Designing a minibinder against a Tupanvirus autophagy-related protein

A surface that mixes greasy side chains, exposed backbone and charges of both signs poses a chemical problem: a binder must cover the nonpolar parts while compensating every polar group that it takes away from water. The autophagy-related protein from Tupanvirus presents such a surface, with an open strand edge flanked by helices. All structures and outcomes described here are computed from models of the interface, and none has been measured.

The target sequence, which may be one domain of the protein, is: MNKNKLTLGEKCIQIYPNKIPIIVNLKNINVTNFNNKFLVENDIEMSYVLVIIRRKIRIAHNESLCMFIGNNLVDSPDLVSTFYSKYKNQNDGCLHITVCKQNIFGK

The starting minibinder, 92 residues long, is: NSVSLEVEGGVSRLEVNIGGLDLEFVLTKKELRVIDKNIGMERSFTEPDGLSKEAVREILRRFYERNIKDKLSEEDAKEMEEALEALIESFN

Predicted structure:
Amino acid sequence: MNKNKLTLGEKCIQIYPNKIPIIVNLKNINVTNFNNKFLVENDIEMSYVLVIIRRKIRIAHNESLCMFIGNNLVDSPDLVSTFYSKYKNQNDGCLHITVCKQNIFGK
Amino acid sequence: NSVSLEVEGGVSRLEVNIGGLDLEFVLTKKELRVIDKNIGMERSFTEPDGLSKEAVREILRRFYERNIKDKLSEEDAKEMEEALEALIESFN
């Protein structure tokens, strides 16, 4: 057993140096067999994560998705790599993103 | 090394363990998932109108060149290429 154990994020970057390891936690969204661990290109915007998630889950056409890191709503066009640098979890080396439905908010 | 391709109900599932790479490819008309089972991380490739065989071939070619080829011996690389071609041919 290697006593200098790499975190999951460090292992991911060793194997795939141009990818960003993210962990997506779905809040109040029930999806069977959802793998919540993704590698994304380092040059994508945060909004593309929602495009991926929207295509993997079923939501009503009058619903939208929003993203949080901790308690902070992600509402900027910044790159995933920028958010990773600022907010990656130090214990596992991955960026943790919470995705939840946003319905009727703009009614 | 091992290679397993299962096709059922519009889903092609290729599992490979070649040269220490332990990968699973799950292919449907809507999505290609590539899972690295050594780390449990996946890449998801989709298109707005679904995947064509041509799109799948190009996605897998780029993924192979960028992420797989340099990690394998020449013999293992040929085996991986054959497995990926079988996956592509199983599509549709």
């Amino acid at each position: 057993m290697n006593k200098n154990k790499l975190t999951l994020g460090e292992k991911c970057i060793q194997i795939y140096p141009n990818k960003i390891p993210i962990i997506v936690n779905l809040k109040n969204i029930n999806v069977t067999n959802f793998n919540n661990k993704f590698l994304v290109e380092n040059d994508i915007e945060m909004s593309y994560v929602l495009v991926i998630i929207r295509r993997k889950i079923r939501i009503a056409h009058n619903e939208s998705l929003c993203m949080f890191i901790g308690n902070n709503l992600v509402d900027s066009p910044d790159l995933v790599s920028t958010f990773y640098s600022k907010y990656k979890n130090q214990n596992d080396g991955c960026l943790h993103i919470t995705v939840c439905k946003q319905n009727i908010f703009g009614k | 090394n091992s290679v397993s391709l299962e096709v059922e109900g519009g889903v092609s599932r290729l599992e490979v363990n070649i040269g220490g790479l332990d990968l699973e490819f799950v292919l449907t008309k809507k999505e290609l998932r590539v899972i690295d089972k050594n780390i449990g991380m996946e890449r998801s490739f989709t298109e707005p109108d679904g995947l064509s065989k041509e799109a799948v071939r190009e996605i897998l070619r780029r993924f192979y060149e960028r992420n797989i080829k340099d990690k394998l011996s020449e013999e293992d690389a040929k085996e991986m290429e054959e497995a990926l071609e079988a996956l592509i041919e199983s599509f549709n």

In the starting model, the binder's fifth strand runs along the target's strand edge, and its Glu42 makes backbone hydrogen bonds with target Lys37 and Leu39. Binder Met41 lies against target Cys12, Pro21, Lys37, Phe38 and Leu39. On one flank, binder Asp36 and Ile39 meet target Tyr16; on the other, a binder loop meets target Arg55. Every edit is to the binder, and each mutant is built from and compared with the template, the best design so far.

The first mutant changes isoleucine 39 to proline, methionine 41 to threonine, glutamate 42 to leucine and proline 48 to arginine. It is predicted to bind much more weakly. The model cannot place it reliably, so only the old contacts offer clues. Threonine may be too short to fill the space around binder Met41, and arginine puts a positive charge where binder Pro48 rested against target Arg55. No single edit can be blamed.

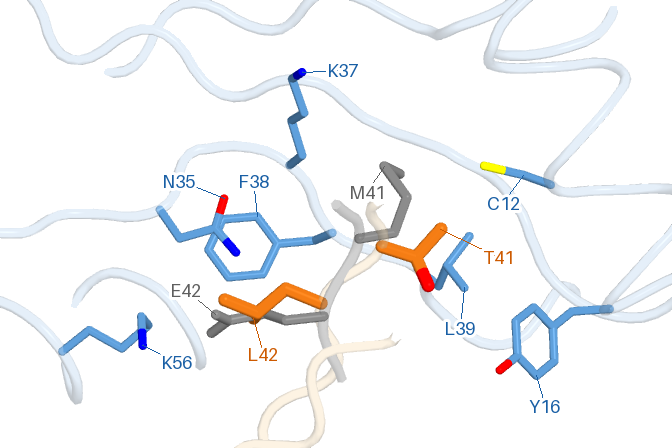
Methionine 41 to threonine and glutamate 42 to leucine, overlaid on the template's pose, with old side chains gray, new ones orange and target residues, including Lys37, Phe38 and Leu39, blue. Dashes in these pictures mark polar contacts in a single prediction; the text follows the consensus of the predictions, so the two can differ.

Next come aspartate 36 to glutamate, isoleucine 39 to valine, glutamate 42 to isoleucine and glutamate 47 to aspartate. The modelled interaction gets far weaker, and no dependable binding geometry emerges. Most of these edits are conservative, but isoleucine cannot reproduce the hydrogen bond from the binder's Glu42 to target Asn35 or its salt bridge to target Lys56. Changing side-chain lengths beside target Tyr16 may also matter.

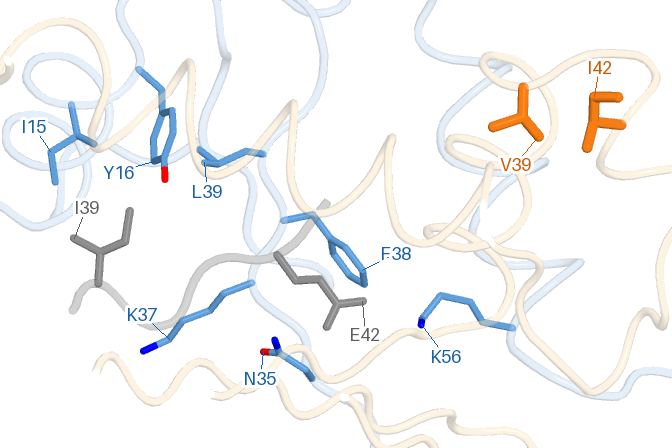
Glutamate 42 to isoleucine and isoleucine 39 to valine, overlaid on the template's pose near target Tyr16, Asn35 and Lys56.

Another mutant combines arginine 33 to glutamate, glutamate 42 to tyrosine, glutamate 47 to serine and proline 48 to isoleucine. Together they are predicted to be very harmful. Reversing the charge of binder Arg33, on the fourth strand, should ease repulsion from target Lys56, but any such benefit is hidden. With the mutant's placement uncertain, the loss of binder Glu42 is only a suspect.

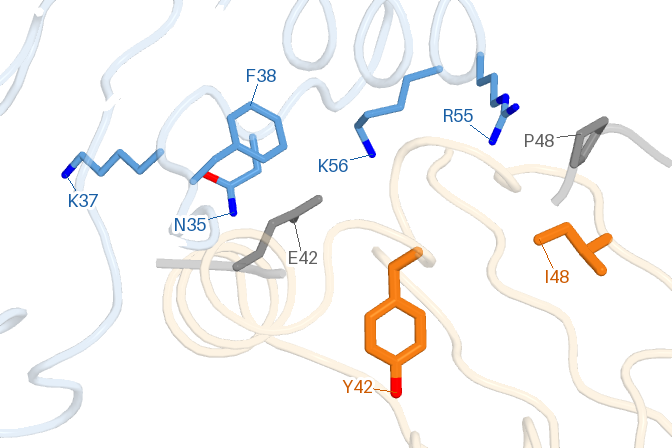
Glutamate 42 to tyrosine and proline 48 to isoleucine, overlaid on the template's pose near target Phe38, Arg55 and Lys56.

Changing arginine 43 to leucine, on the fifth strand, gives a mutant predicted to bind much more tightly. The arginine formed a salt bridge with target Glu41 but also lay near the positive target Lys19. Leucine gives up the bridge and rests against target Lys19 and Leu39, while binder Lys30 and Ser44 gain contact with target Arg55 and Ile52, respectively. Relief of repulsion and closer packing apparently outweigh the lost ion pair. This mutant becomes the template.

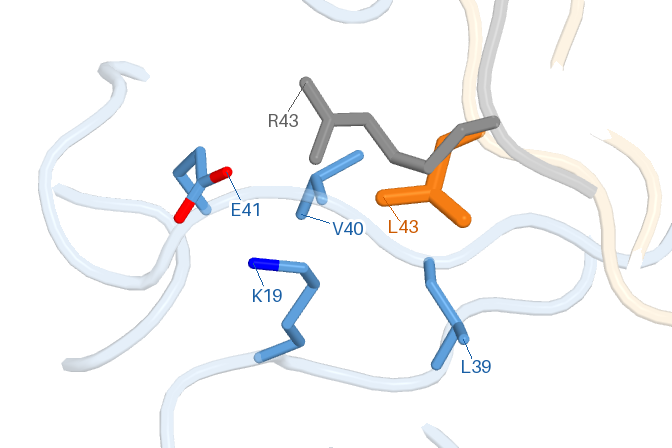
Arginine 43 to leucine, beside target Lys19, Leu39 and Glu41.

With Leu43 in place, lysine 30 to glutamate, glutamate 42 to tryptophan, threonine 46 to valine and asparagine 67 to tryptophan are introduced. Predicted binding is far weaker, and the complex is too uncertain to interpret. Valine lacks the hydroxyl of binder Thr46, which hydrogen-bonded to target Arg55, and the tryptophans may be too bulky beside target Phe38 and Tyr16.

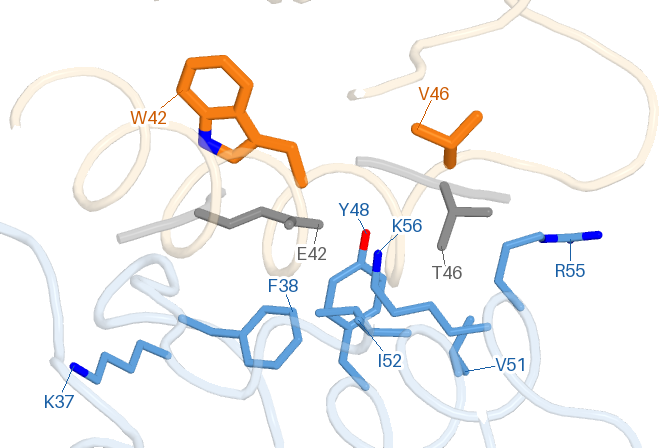
Glutamate 42 to tryptophan and threonine 46 to valine, overlaid on the template's pose near target Phe38, Tyr48 and Arg55.

The single edit aspartate 36 to leucine, on the fourth strand, is predicted to be very harmful. Leucine still touches target Tyr16 but cannot hydrogen-bond to it, and binder Ile39 loses contact with target Ile15. Aspartate and leucine have similar branched shapes, so the comparison suggests that polarity matters here: a tyrosine's hydroxyl needs a partner even when its ring is covered.

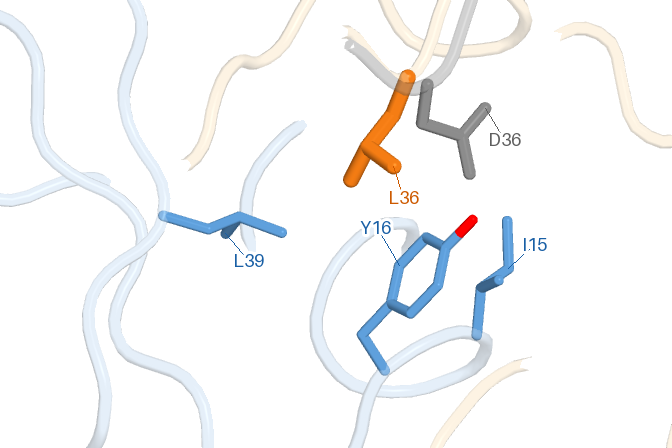
Aspartate 36 to leucine, beside target Ile15, Tyr16 and Leu39.

A further mutant carries isoleucine 39 to asparagine, phenylalanine 45 to isoleucine, threonine 46 to histidine and lysine 71 to glutamine. Its modelled interaction is much weaker, with no trustworthy arrangement of the chains. Binder Ile39 covered target Cys12, Ile15 and Tyr16 from a loop, a largely nonpolar patch that probably suits asparagine poorly. The edits also endanger the hydrogen bonds from binder Thr46 to target Arg55 and from binder Lys71 to the backbone of target Ile15.

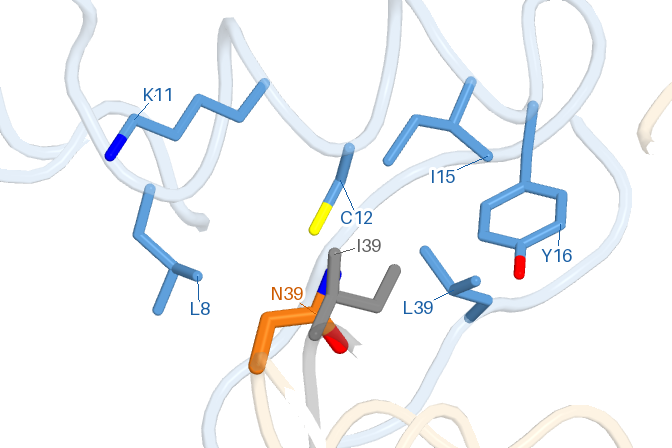
Isoleucine 39 to asparagine, beside target Cys12, Ile15 and Tyr16.

Combining glycine 40 to glutamate, leucine 43 to alanine, threonine 46 to aspartate and glutamate 47 to tyrosine is predicted to weaken binding greatly. New salt bridges do form, from binder Glu40 to target Lys37 and from binder Asp46 to target Arg55. However, the binder's loop loses its backbone hydrogen bonds to target Tyr48 and Arg55, and packing against target Ile15, Ile52 and Arg55 is lost elsewhere. Added ion pairs seem to be poor compensation for a looser fit.

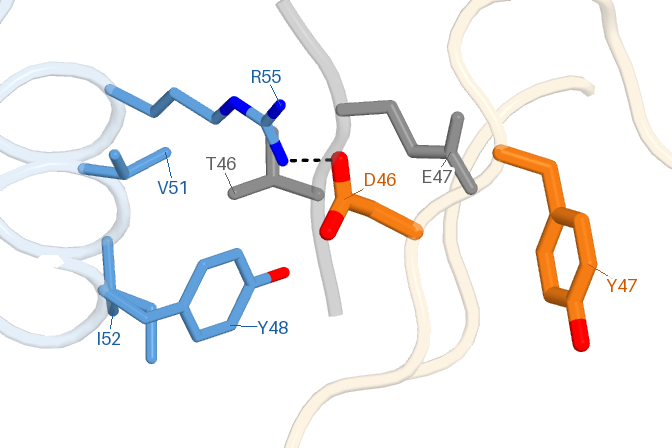
Threonine 46 to aspartate and glutamate 47 to tyrosine, beside target Tyr48, Ile52 and Arg55.

The next edits are methionine 41 to lysine, glutamate 47 to histidine, asparagine 67 to glutamate and lysine 71 to tyrosine. This mutant is predicted to bind far more weakly and finds no convincing position on the target. In the template, Met41 nestles among target Leu8, Cys12, Pro21, Phe38 and Leu39. Lysine has a similar reach, but burying its charge there would probably be costly. The other edits may contribute.

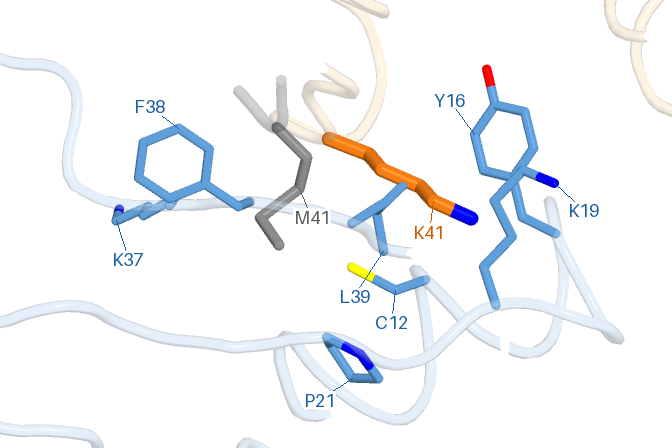
Methionine 41 to lysine, overlaid on the template's pose near target Cys12, Pro21, Phe38 and Leu39.

Arginine 66 to lysine, in the binder's first helix, is predicted to be harmless, with no real gain. In this template the arginine sits near the like charge of target Lys19, whereas lysine makes no lasting contact. Neither appears to contribute much in this setting, and the template keeps Arg66.

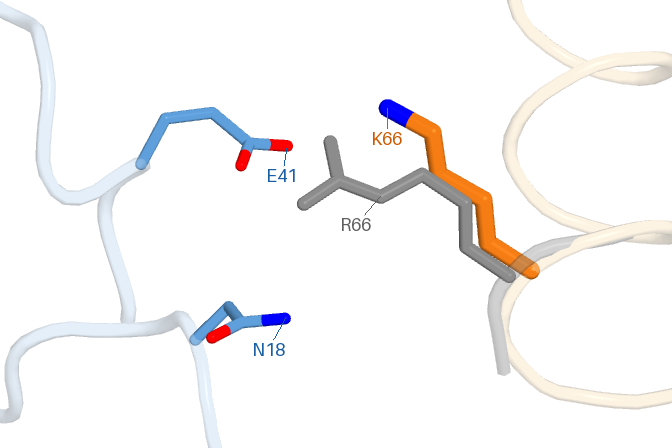
Arginine 66 to lysine, with target Asn18 and Glu41.

Another combination is asparagine 38 to serine, leucine 43 to serine, serine 44 to arginine and phenylalanine 63 to glutamine. The modelled interaction gets stronger. Binder Ser43 replaces leucine's packing with hydrogen bonds to target Lys19 and the backbone of target Leu39. Where binder Ser44 touched only target Ile52, Arg44 stretches across target Phe38, Ile52 and Lys56, despite the lysine's like charge, and its backbone bonds to target Tyr48. Binder Ser38 merely grazes target Ile15.

The binder's helix changes partners too. Its Gln63 hydrogen-bonds to target Lys19 and Glu41, where phenylalanine had rested on target Tyr16. Binder Arg62 gains salt bridges to target Glu41 and Asp43, and binder Arg66 settles against target Asn18. This polar network plausibly outweighs some lost packing on target Ile15 and Arg55, although the comparison cannot divide the credit. All four edits pass into the new template.

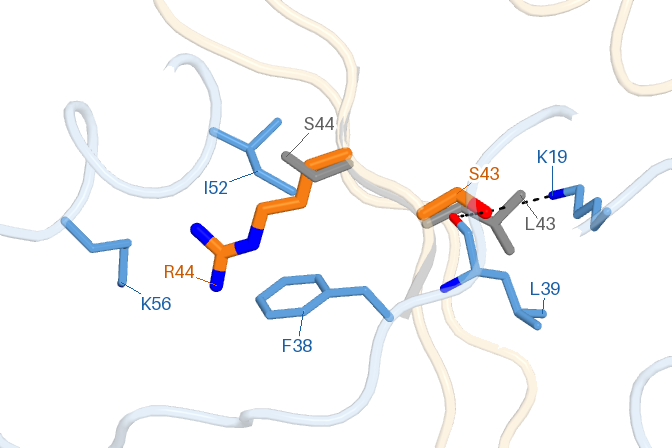
Serine 44 to arginine and leucine 43 to serine, beside target Lys19, Phe38, Leu39, Ile52 and Lys56.

This template then receives lysine 30 to arginine, glutamate 31 to aspartate, aspartate 36 to leucine and glutamate 42 to serine. The set is predicted to be very harmful and leaves the binding mode unresolved. Leucine at binder position 36 was already damaging alone, probably through the lost bond to target Tyr16. Serine may add to the damage by covering less of target Asn35 and Phe38 than glutamate did.

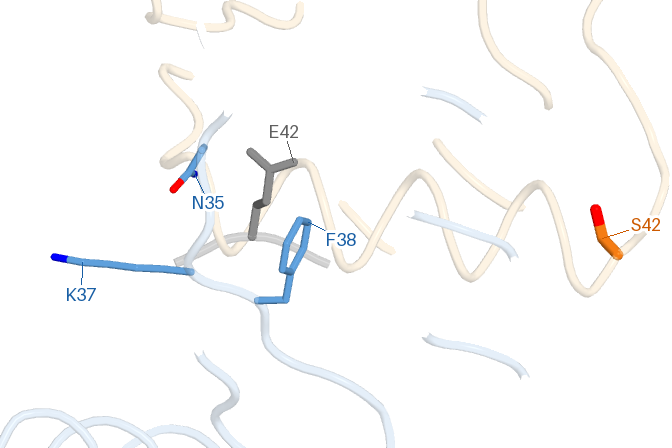
Glutamate 42 to serine, overlaid on the template's pose near target Asn35, Lys37 and Phe38.

Changing serine 43 to leucine on its own makes the modelled interaction much weaker. Leucine again lies against target Lys19 and Leu39, but serine's hydrogen bonds disappear, as do the links from binder Arg62 to target Glu41 and from the backbone of binder Glu47 to target Arg55. Leucine thus outperforms arginine in the starting design yet falls well short of serine here. A consistent reading is that arginine repels target Lys19, leucine accommodates it, and serine, with its present neighbours, gives it a polar partner.

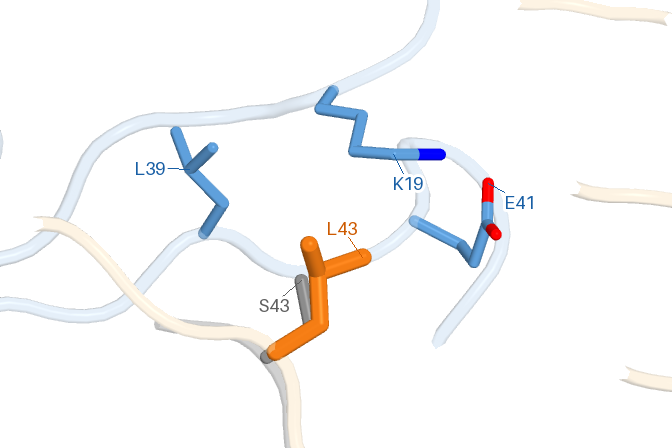
Serine 43 to leucine, beside target Lys19, Leu39 and Glu41.

Glutamate 31 to arginine, on the fourth strand, leaves predicted binding about the same. The glutamate only brushed target Arg55, and arginine brings a like charge near target Lys56. Binder Thr46 and Glu47 lose their hydrogen bonds to target Arg55, and binder Arg44 its packing on target Lys56. The contacts do not explain why this costs so little. The edit is not kept.

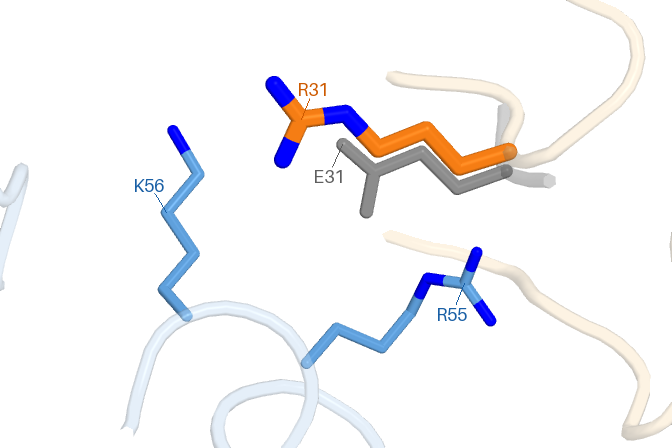
Glutamate 31 to arginine, with target Arg55 and Lys56.

Lysine 30 to arginine, in a binder loop, is predicted to be neither helpful nor harmful. Lysine scarcely reached target Arg55, and arginine places the same charge near it without gaining a bond. The position appears peripheral, and the template is unchanged.

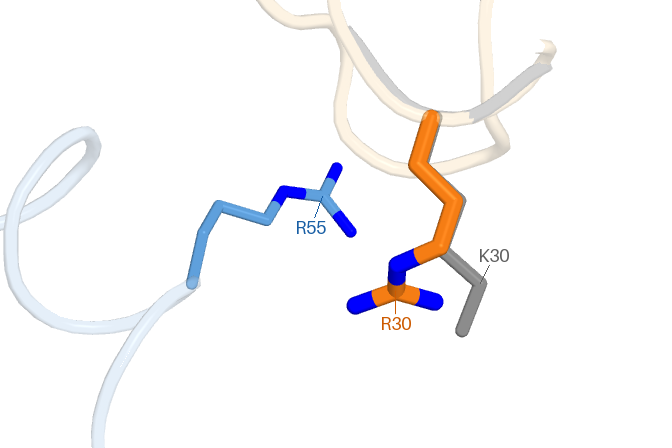
Lysine 30 to arginine, with target Arg55.

A mutant with methionine 41 to phenylalanine, arginine 62 to lysine, glutamine 63 to tyrosine and arginine 66 to lysine is predicted to bind more weakly. Phenylalanine keeps methionine's contacts and also reaches target Leu8 and Cys94, but the polar network thins. Binder Lys62 makes no salt bridges, Tyr63 lacks glutamine's hydrogen bonds, and Ser43 lets go of target Lys19. Binder Lys66 retains a bridge to target Glu41 but loses the bonds to target Asn18 and Asn42. These losses probably explain the decline, leaving the effect of phenylalanine alone unknown.

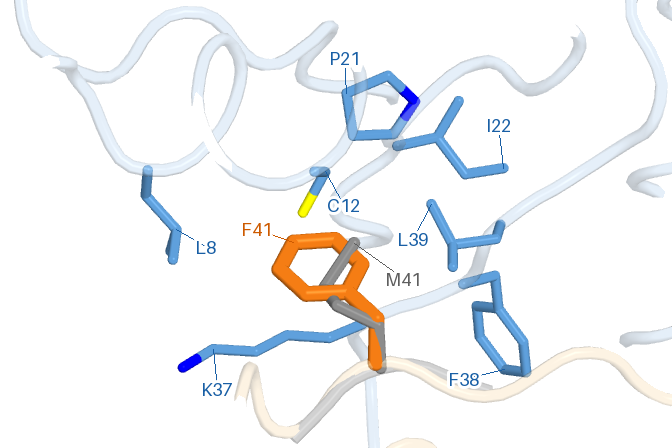
Methionine 41 to phenylalanine, among target Leu8, Cys12, Pro21, Phe38 and Leu39.

The best design overall therefore differs from the start by asparagine 38 to serine, arginine 43 to serine, serine 44 to arginine and phenylalanine 63 to glutamine. It is predicted to bind much more tightly than the starting design, and its interface is modelled with confidence.

Its sequence is: NSVSLEVEGGVSRLEVNIGGLDLEFVLTKKELRVIDKSIGMESRFTEPDGLSKEAVREILRRQYERNIKDKLSEEDAKEMEEALEALIESFN

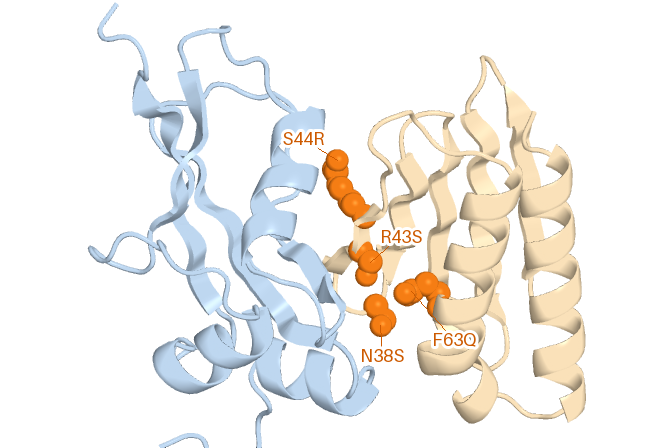
The whole final complex, with the target pale blue, the binder pale orange and side chains that differ from the start as orange spheres.

The predictions favor a binder that pairs a strand with the backbone of target Lys37 and Leu39 and covers the patch around target Cys12 with nonpolar side chains, here Ile39 and Met41. Glutamate is the prudent choice at binder position 42: every mutant replacing it fares badly, although none changes it alone. Binder position 36 is best served by a hydrogen-bond partner for target Tyr16, such as aspartate, and position 43 by a small, neutral, polar residue facing target Lys19. These two preferences have the clearest support, from single edits.

With less certainty, the predictions also favor a long side chain such as binder Arg44 across target Phe38 and Ile52, and binder Arg62, Gln63 and Arg66 facing the polar region around target Glu41. They argue against a positive charge at binder position 43, against trading the hydrogen bonds at 36 or 43 for nonpolar contact and, more tentatively, against polar or charged replacements at 39 and 41. New salt bridges are not expected to help when they come at the expense of packing and backbone hydrogen bonds.